Client: The target is a beta-ketoacyl synthase-like N-terminal domain-containing protein from Spirochaetales.

Target sequence: MSGGICVSHTTAWAPGLVTPDDWKQWARGGKEIARTNDAPKLEYTDPLFRRRLSQISRMTIQVVHDELEKSNCGRTIRQVFVSCRGELAREFSVSKMLIEDKAVLPASFSLSVFNTPIALATLAFALHGGYTVMFPSKGNFRDAFAGACAPVLSGSEEQIMLVYADELPVEEYSGLRTESCIPFAFAALISAEPGTGISLTDMEDVPQEPATFLKQIILKDTSF

Starting minibinder: MTLEEIIENADPAIVALLRRVRRQVAQNGGKISDEAAEELKRFKDSVEDIEVYIVLFEHYVFGN

Co-folded model of the target and the binder:
Amino acid sequence: MSGGICVSHTTAWAPGLVTPDDWKQWARGGKEIARTNDAPKLEYTDPLFRRRLSQISRMTIQVVHDELEKSNCGRTIRQVFVSCRGELAREFSVSKMLIEDKAVLPASFSLSVFNTPIALATLAFALHGGYTVMFPSKGNFRDAFAGACAPVLSGSEEQIMLVYADELPVEEYSGLRTESCIPFAFAALISAEPGTGISLTDMEDVPQEPATFLKQIILKDTSF
Amino acid sequence: MTLEEIIENADPAIVALLRRVRRQVAQNGGKISDEAAEELKRFKDSVEDIEVYIVLFEHYVFGN
Repeated sequence: MSGGICVSHTTAWAPGLVTPDDWKQWARGGKEIARTNDAPKLEYTDPLFRRRLSQISRMTIQVVHDELEKSNCGRTIRQVFVSCRGELAREFSVSKMLIEDKAVLPASFSLSVFNTPIALATLAFALHGGYTVMFPSKGNFRDAFAGACAPVLSGSEEQIMLVYADELPVEEYSGLRTESCIPFAFAALISAEPGTGISLTDMEDVPQEPATFLKQIILKDTSF
Repeated sequence: MTLEEIIENADPAIVALLRRVRRQVAQNGGKISDEAAEELKRFKDSVEDIEVYIVLFEHYVFGN
């Protein structure tokens, strides 16, 4: 990829990390994300809207909320949503109900689609710039990141909002609950070089794991 | 194994089953037949790596 991009206004949420110092300690290896089902409370949303939302959807909504406040970006910004596993807990529930009960509730089915977290965030905040969704295989975050940056590098968008989220897999999917499998989300603005924030001139320097990427951003970002 | 490899290597009989599950859910208000449920359980129980089940179920039942 020729030409570089800038990453700015990064926001993040994870169980057990609350303060900027918590996040800096995490980035340095001195603190861990809690591997629990804890999730943001979303008190700024309508109670009926936030009822029964998954961990991944709640975290996605939270980091988008924080991004809009931190960056004051407009509601026409395009989003790119990246998730490796999506709505696993809901998918497990739907699969189990189909096997055991031979039926599912339509609402459970509609909330299990991979784009649900970003779709709910766009609804919550009246975002109308559109979104795309990317599902990298484990260890392929760089490919998703490069794809997210393409509109900025081509000039078709002045900036985009990158949103990443993955939730803790359910215990029944024990093969997916490795120690590297942590629940967290982040959002950031991406623009072309030269620009505001942290410069990434070479895509080969982007890590293949989203957690490693976020750690690098936190350590370089004096405003985090 | 990558998501693309899992999908590319899927047994055609399993793909047909998952497409049938999606069709029945859509046509019957969220319900599937006893046969489809039994076949789905056998598939889920047969996979050595649960990720294979998850990826194929998501791809063919929810549609990516």

Consultant: All structures and binding outcomes here come from predicting and scoring complexes, not from measurement.

Client: The first round changes binder Lys31 to Tyr and Lys41 to Val. What happens?

Consultant: Lys31, in a loop, grazes target Lys102 and Ala103, while Lys41 in helix 3 rests on target Ile99. The pair ranks far lower than the start, which remains the working design. Tyr31 lies against target Ala103 and Val41 still meets Ile99, but binder Lys44 loses its contact with Ile99. The two substitutions' effects cannot be separated.

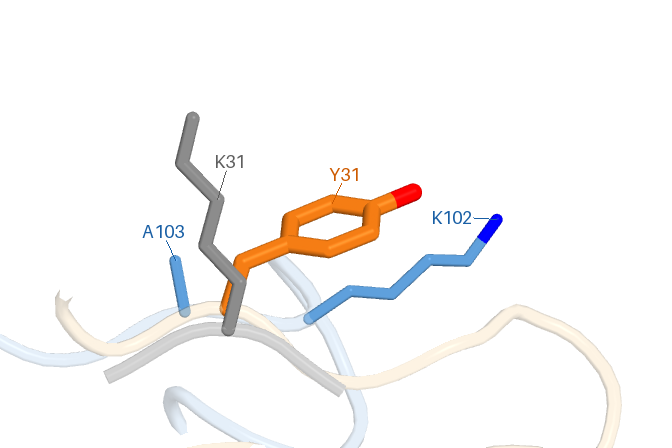
Binder Lys31 to Tyr beside target Lys102 and Ala103, with the old side chain gray, the new one orange and target residues blue. Here and below, any dashes link polar atoms that lie close in one sampled model; the text counts only contacts that most of the models share.

Client: What about binder Ala37 to Lys?

Consultant: Ala37, in helix 3, sits against target Lys102. Predicted affinity is far lower, so alanine stays. The variant cannot be placed reliably, leaving its contacts unknown. A long, positive side chain may crowd and repel the target's lysine.

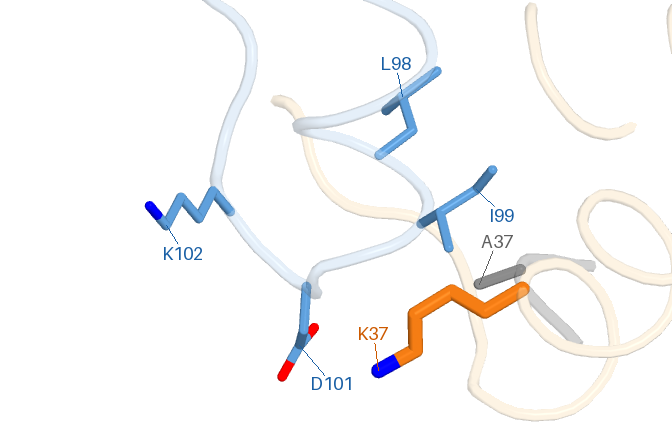
Binder Ala37 to Lys, with target Leu98, Ile99, Asp101 and Lys102.

Client: How does binder Phe62 to Leu fare?

Consultant: This helix 4 ring touches target Glu91, Val94, Phe109 and Ser112. Leucine ranks higher and enters the working design. It keeps Glu91 and Phe109 and reaches target Val113, while binder Glu58 no longer sits so close to the negative charge of Glu91. A nonaromatic hydrophobic side chain may fit this patch more easily.

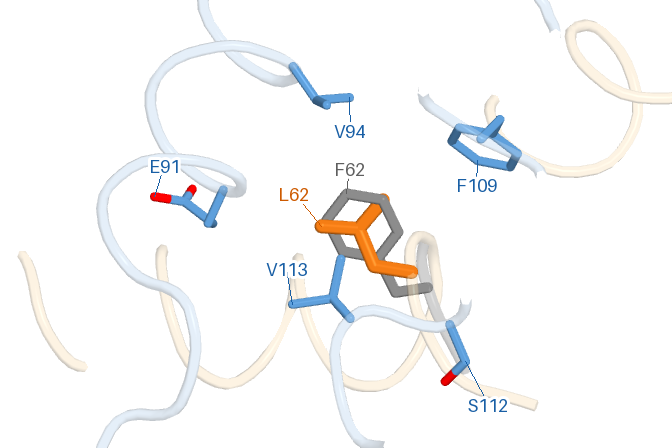
Binder Phe62 to Leu, with target Glu91, Val94, Phe109, Ser112 and Val113.

Client: And Ala26 to Leu, in the binder's helix 2?

Consultant: Ala26 has no consistent contact with the target. The substitution is computed to be favorable and is kept. Leu26 only brushes target Phe109, but contacts appear elsewhere: binder Val25, Leu62 and Asn64 meet target Leu98, Ser112 and Val113, respectively. The benefit may therefore be indirect, through how the binder settles.

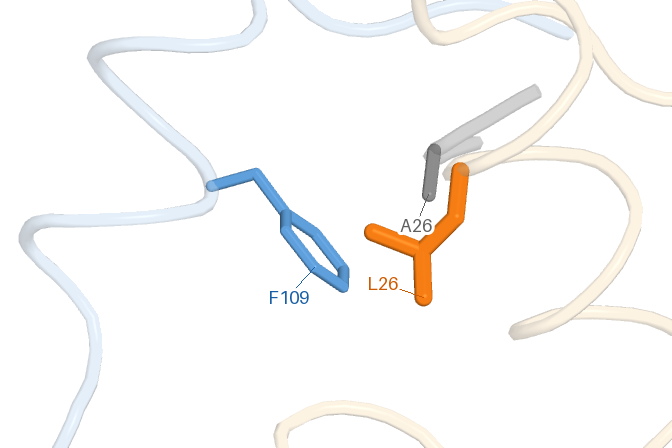
Binder Ala26 to Leu, with target Phe109.

Client: This round combines binder Lys44 to Arg with Glu58 to Met.

Consultant: Lys44 in helix 3 touches target Ile99, and Glu58 in helix 4 touches target Glu91. The ranking is about the same, and neither is adopted. Arg44 stays on Ile99, while Met58 lies against target Leu88, Glu91 and Phe114. Broader hydrophobic contact brings no evident gain in this combination.

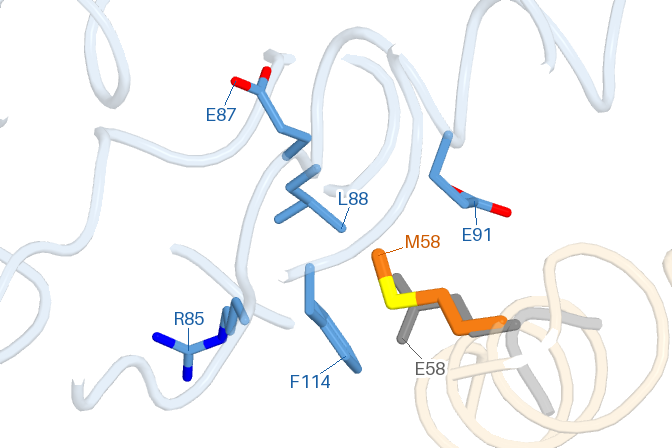
Binder Glu58 to Met, with target Arg85, Leu88, Glu91 and Phe114.

Client: What does binder Leu3 to Arg do?

Consultant: In the working design, this helix 1 residue makes a backbone hydrogen bond to target Ser137. Arginine is superior by the score and is carried forward. It preserves that bond and leans on target Phe135, while binder Thr2 gains contact with Ser137. Arginine can pair well with aromatic rings, which may help, although leucine also touches Phe135 in the starting design.

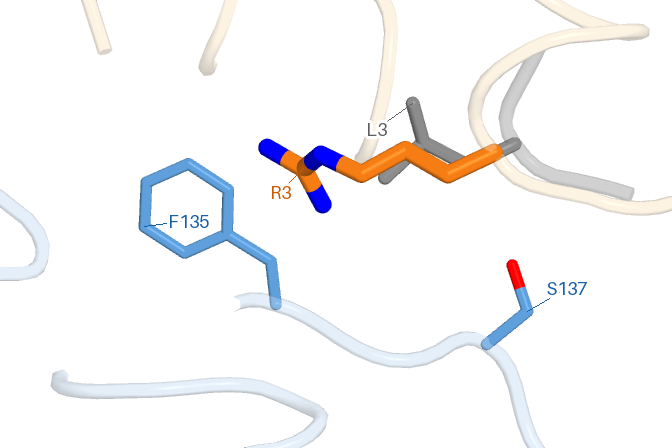
Binder Leu3 to Arg, with target Phe135 and Ser137.

Client: Suppose we change binder Ile54 to Phe.

Consultant: Ile54, in helix 4, nestles against target Leu88, Tyr173 and Leu176. The variant ranks worse, so isoleucine remains. Phe54 keeps Tyr173 and reaches target Phe92, but loses both leucines. Binder Phe57 and Val61 also part from target Glu91 and Phe109, respectively, though binder Asn64 gains a hydrogen bond to the backbone of target Ser112. The ring may be a poorer shape for this site, disturbing packing along the helix.

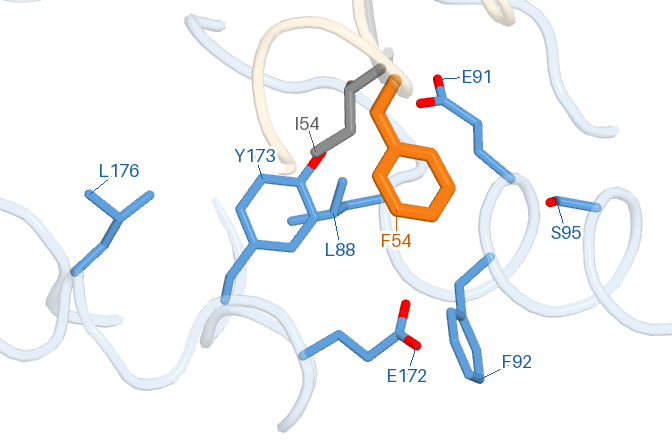
Binder Ile54 to Phe, with target Leu88, Phe92, Tyr173 and Leu176.

Client: How about binder Val25 to Leu?

Consultant: From helix 2, Val25 contacts target Leu98 and Phe109. Predicted affinity is essentially unchanged, and valine stays. Leu25 has the same partners, while target Phe109 gains closer contact with binder Leu26 and loses binder Val61. Packing seems to be redistributed with no net benefit.

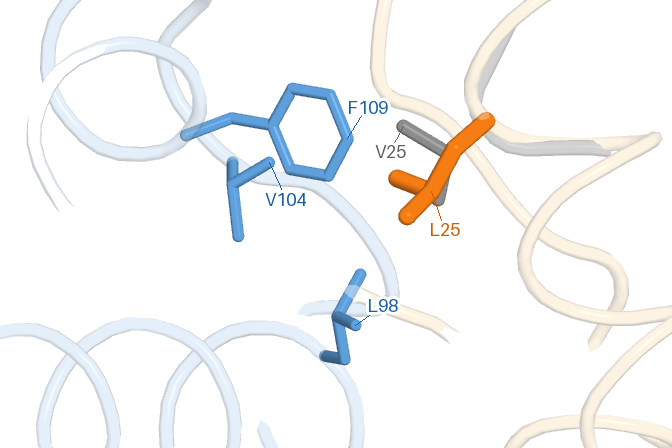
Binder Val25 to Leu, with target Leu98, Val104 and Phe109.

Client: What does binder Glu58 to Met do by itself?

Consultant: In the current working design, Glu58 touches target Glu91, with their negative charges close together again. Methionine ranks about level and is not kept. It removes that pairing and contacts target Leu88 and Glu91, which suggests that removing the charge is not sufficient for a gain.

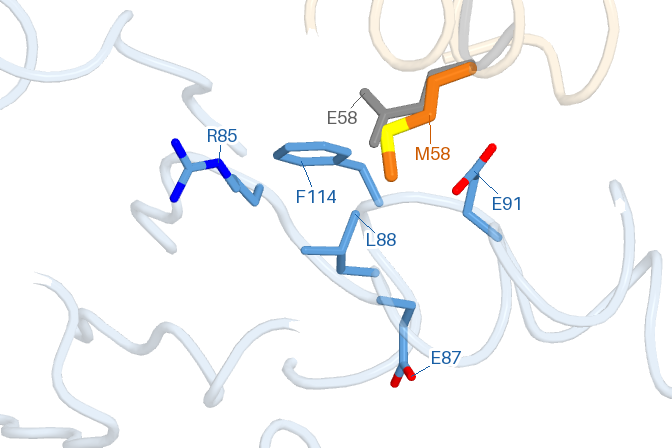
Binder Glu58 to Met, with target Arg85, Glu87, Leu88, Glu91 and Phe114.

Client: And binder Leu62 to Met?

Consultant: Leu62 now rests on target Glu91, Phe109 and Ser112. The two are comparable by the score, so leucine stays. Met62 touches target Glu91, Val94 and Val113. Binder Ile54 picks up Glu91 and binder Glu58 picks up Val113, but binder Asn64 loses Val113 and its hydrogen bond to the backbone of target Phe114. These shifts may cancel out.

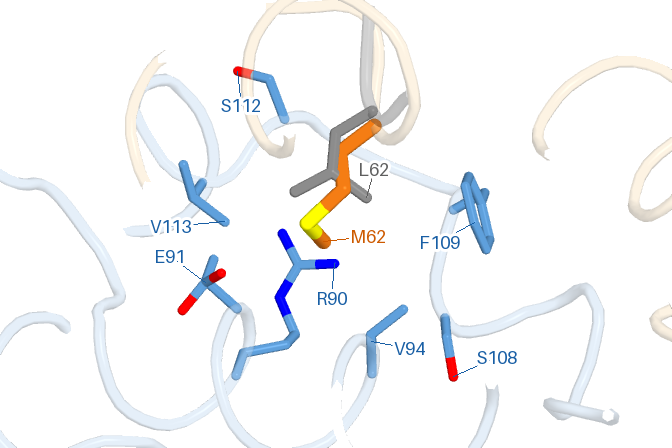
Binder Leu62 to Met, with target Glu91, Val94, Phe109, Ser112 and Val113.

Client: What comes of binder Asn28 to Gln?

Consultant: Asn28 lies in a loop with no lasting target contact. The substitution is computed to be neutral and is set aside. Gln28 finds no steady partner either, which probably explains the result. Binder Thr2 and Val61 lose touch with target Ser137 and Phe109, respectively, at no apparent cost.

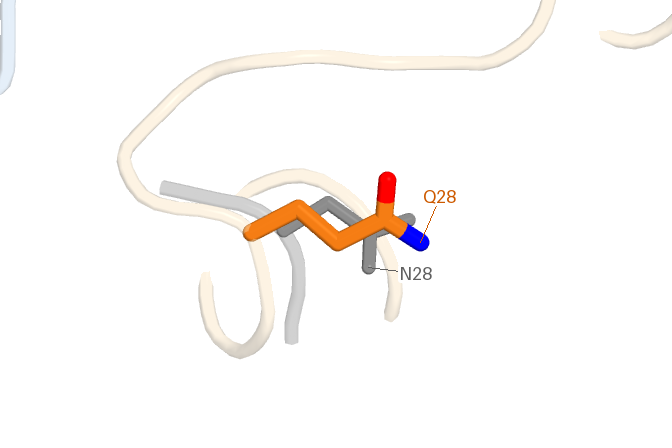
Binder Asn28 to Gln, with no target residue near enough to be drawn.

Client: This round changes binder Asp34 to Glu.

Consultant: Asp34, in helix 3, lies against target Lys102. The ranking hardly moves, and the working design keeps aspartate. Glu34 meets the same lysine, so either length of acidic side chain seems to suit that positive neighbor.

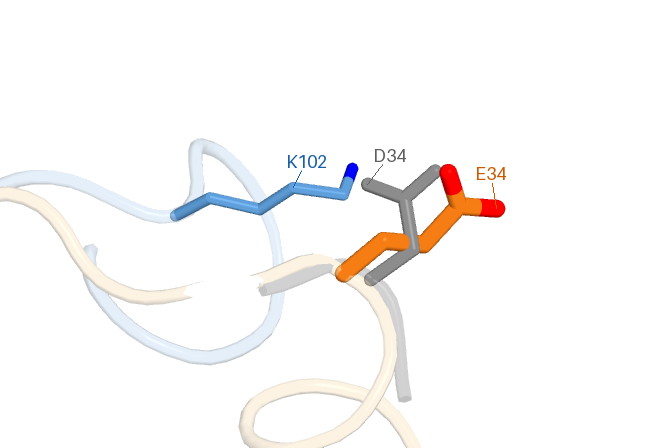
Binder Asp34 to Glu, with target Lys102.

Client: How does binder Ile54 to Pro compare?

Consultant: Ile54 again starts against target Leu88, Tyr173 and Leu176. Proline is inferior by the score and is dropped. It retains only Tyr173, and binder Glu51 trades its salt bridge with target Arg85 for contact with Leu176. Proline can distort a helix, but like phenylalanine it also loses both target leucines, a plausible shared cause.

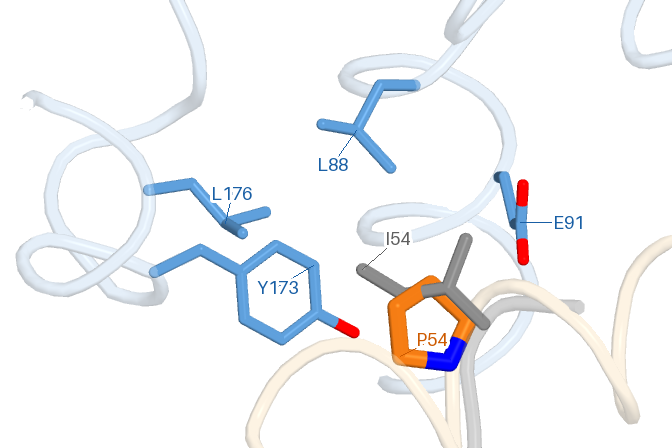
Binder Ile54 to Pro, with target Leu88, Glu91, Tyr173 and Leu176.

Client: What about binder Gln27 to Asn together with Glu58 to Gln?

Consultant: Gln27 in helix 2 has no regular target partner, while Glu58 sits against the like-charged target Glu91. Predicted affinity is higher, and both join the working design. Asn27 likewise has no partner, but Gln58 hydrogen bonds to the backbone of target Arg85 and touches target Phe114. Methionine's side chain cannot donate such a bond, which could explain the difference, though neither substitution in this pair is tested alone.

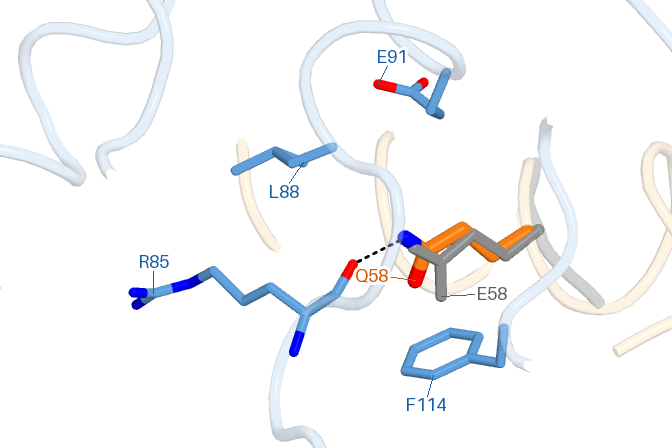
Binder Glu58 to Gln, with target Arg85, Leu88, Glu91 and Phe114.

Client: What happens with binder Glu51 to Trp?

Consultant: Glu51, in helix 4, forms a salt bridge with target Arg85. Tryptophan ranks about equally and is not adopted. It lies against Arg85 and target Leu176, while binder Ile50 loses Leu176. The new packing may simply compensate for what is given up.

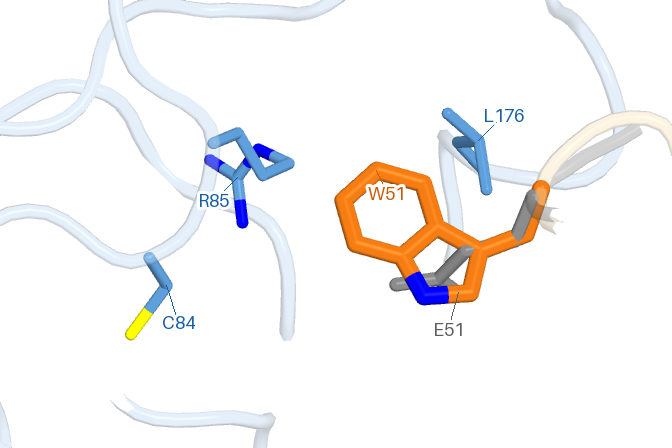
Binder Glu51 to Trp, with target Cys84, Arg85 and Leu176.

Client: And binder Val61 to Leu?

Consultant: Val61, in helix 4, touches target Phe109. Predicted affinity is much the same, so valine remains. Leu61 keeps Phe109 and reaches target Leu98, which binder Leu40 now meets too. The contacts do not explain why this added packing brings no gain.

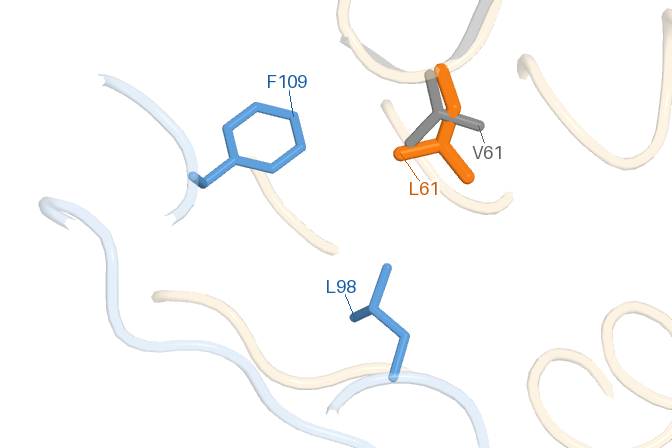
Binder Val61 to Leu, with target Leu98 and Phe109.

Client: Which design ranks best overall?

Consultant: The one carrying Leu3 to Arg, Ala26 to Leu, Gln27 to Asn, Glu58 to Gln and Phe62 to Leu. It ranks far higher than the start, and its interface is predicted with confidence.

Its sequence: MTREEIIENADPAIVALLRRVRRQVLNNGGKISDEAAEELKRFKDSVEDIEVYIVLFQHYVLGN

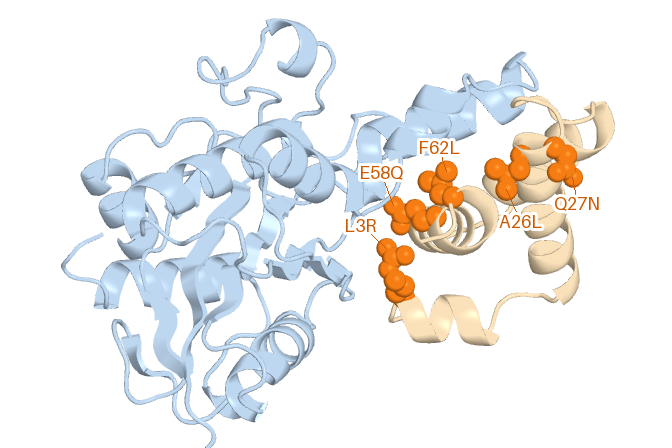
The whole final complex, with the target pale blue, the binder pale orange and side chains that differ from the start as orange spheres.

Client: So what does this target want from a binder?

Consultant: The predictions favor a largely hydrophobic face on binder helix 4. Ile54 meets target Leu88 and Tyr173, Phe57 covers target Val94 and Leu98, and Val61 and Leu62 rest on target Phe109, joined by Val25 from helix 2. Shape seems to count for more than bulk: the rankings prefer isoleucine at 54 and leucine or methionine at 62, while larger side chains at 25, 51 and 61 add no clear advantage. At the edge, binder position 26 does favor leucine over alanine.

Polar contacts surround that face in the model. Binder Glu51 pairs with target Arg85, and binder Tyr53 hydrogen bonds to target Ser95. The binder's Gln58, favored alongside Asn27, and Asn64 bond to the target backbone, as do the backbones of binder Gly30 and Ile32. Arginine is preferred at binder position 3, beside target Phe135, and either acidic residue suits position 34, beside target Lys102.

The predictions argue against phenylalanine or proline at binder position 54, the combination of Tyr31 and Val41, and lysine at 37, where a small alanine fits against target Lys102.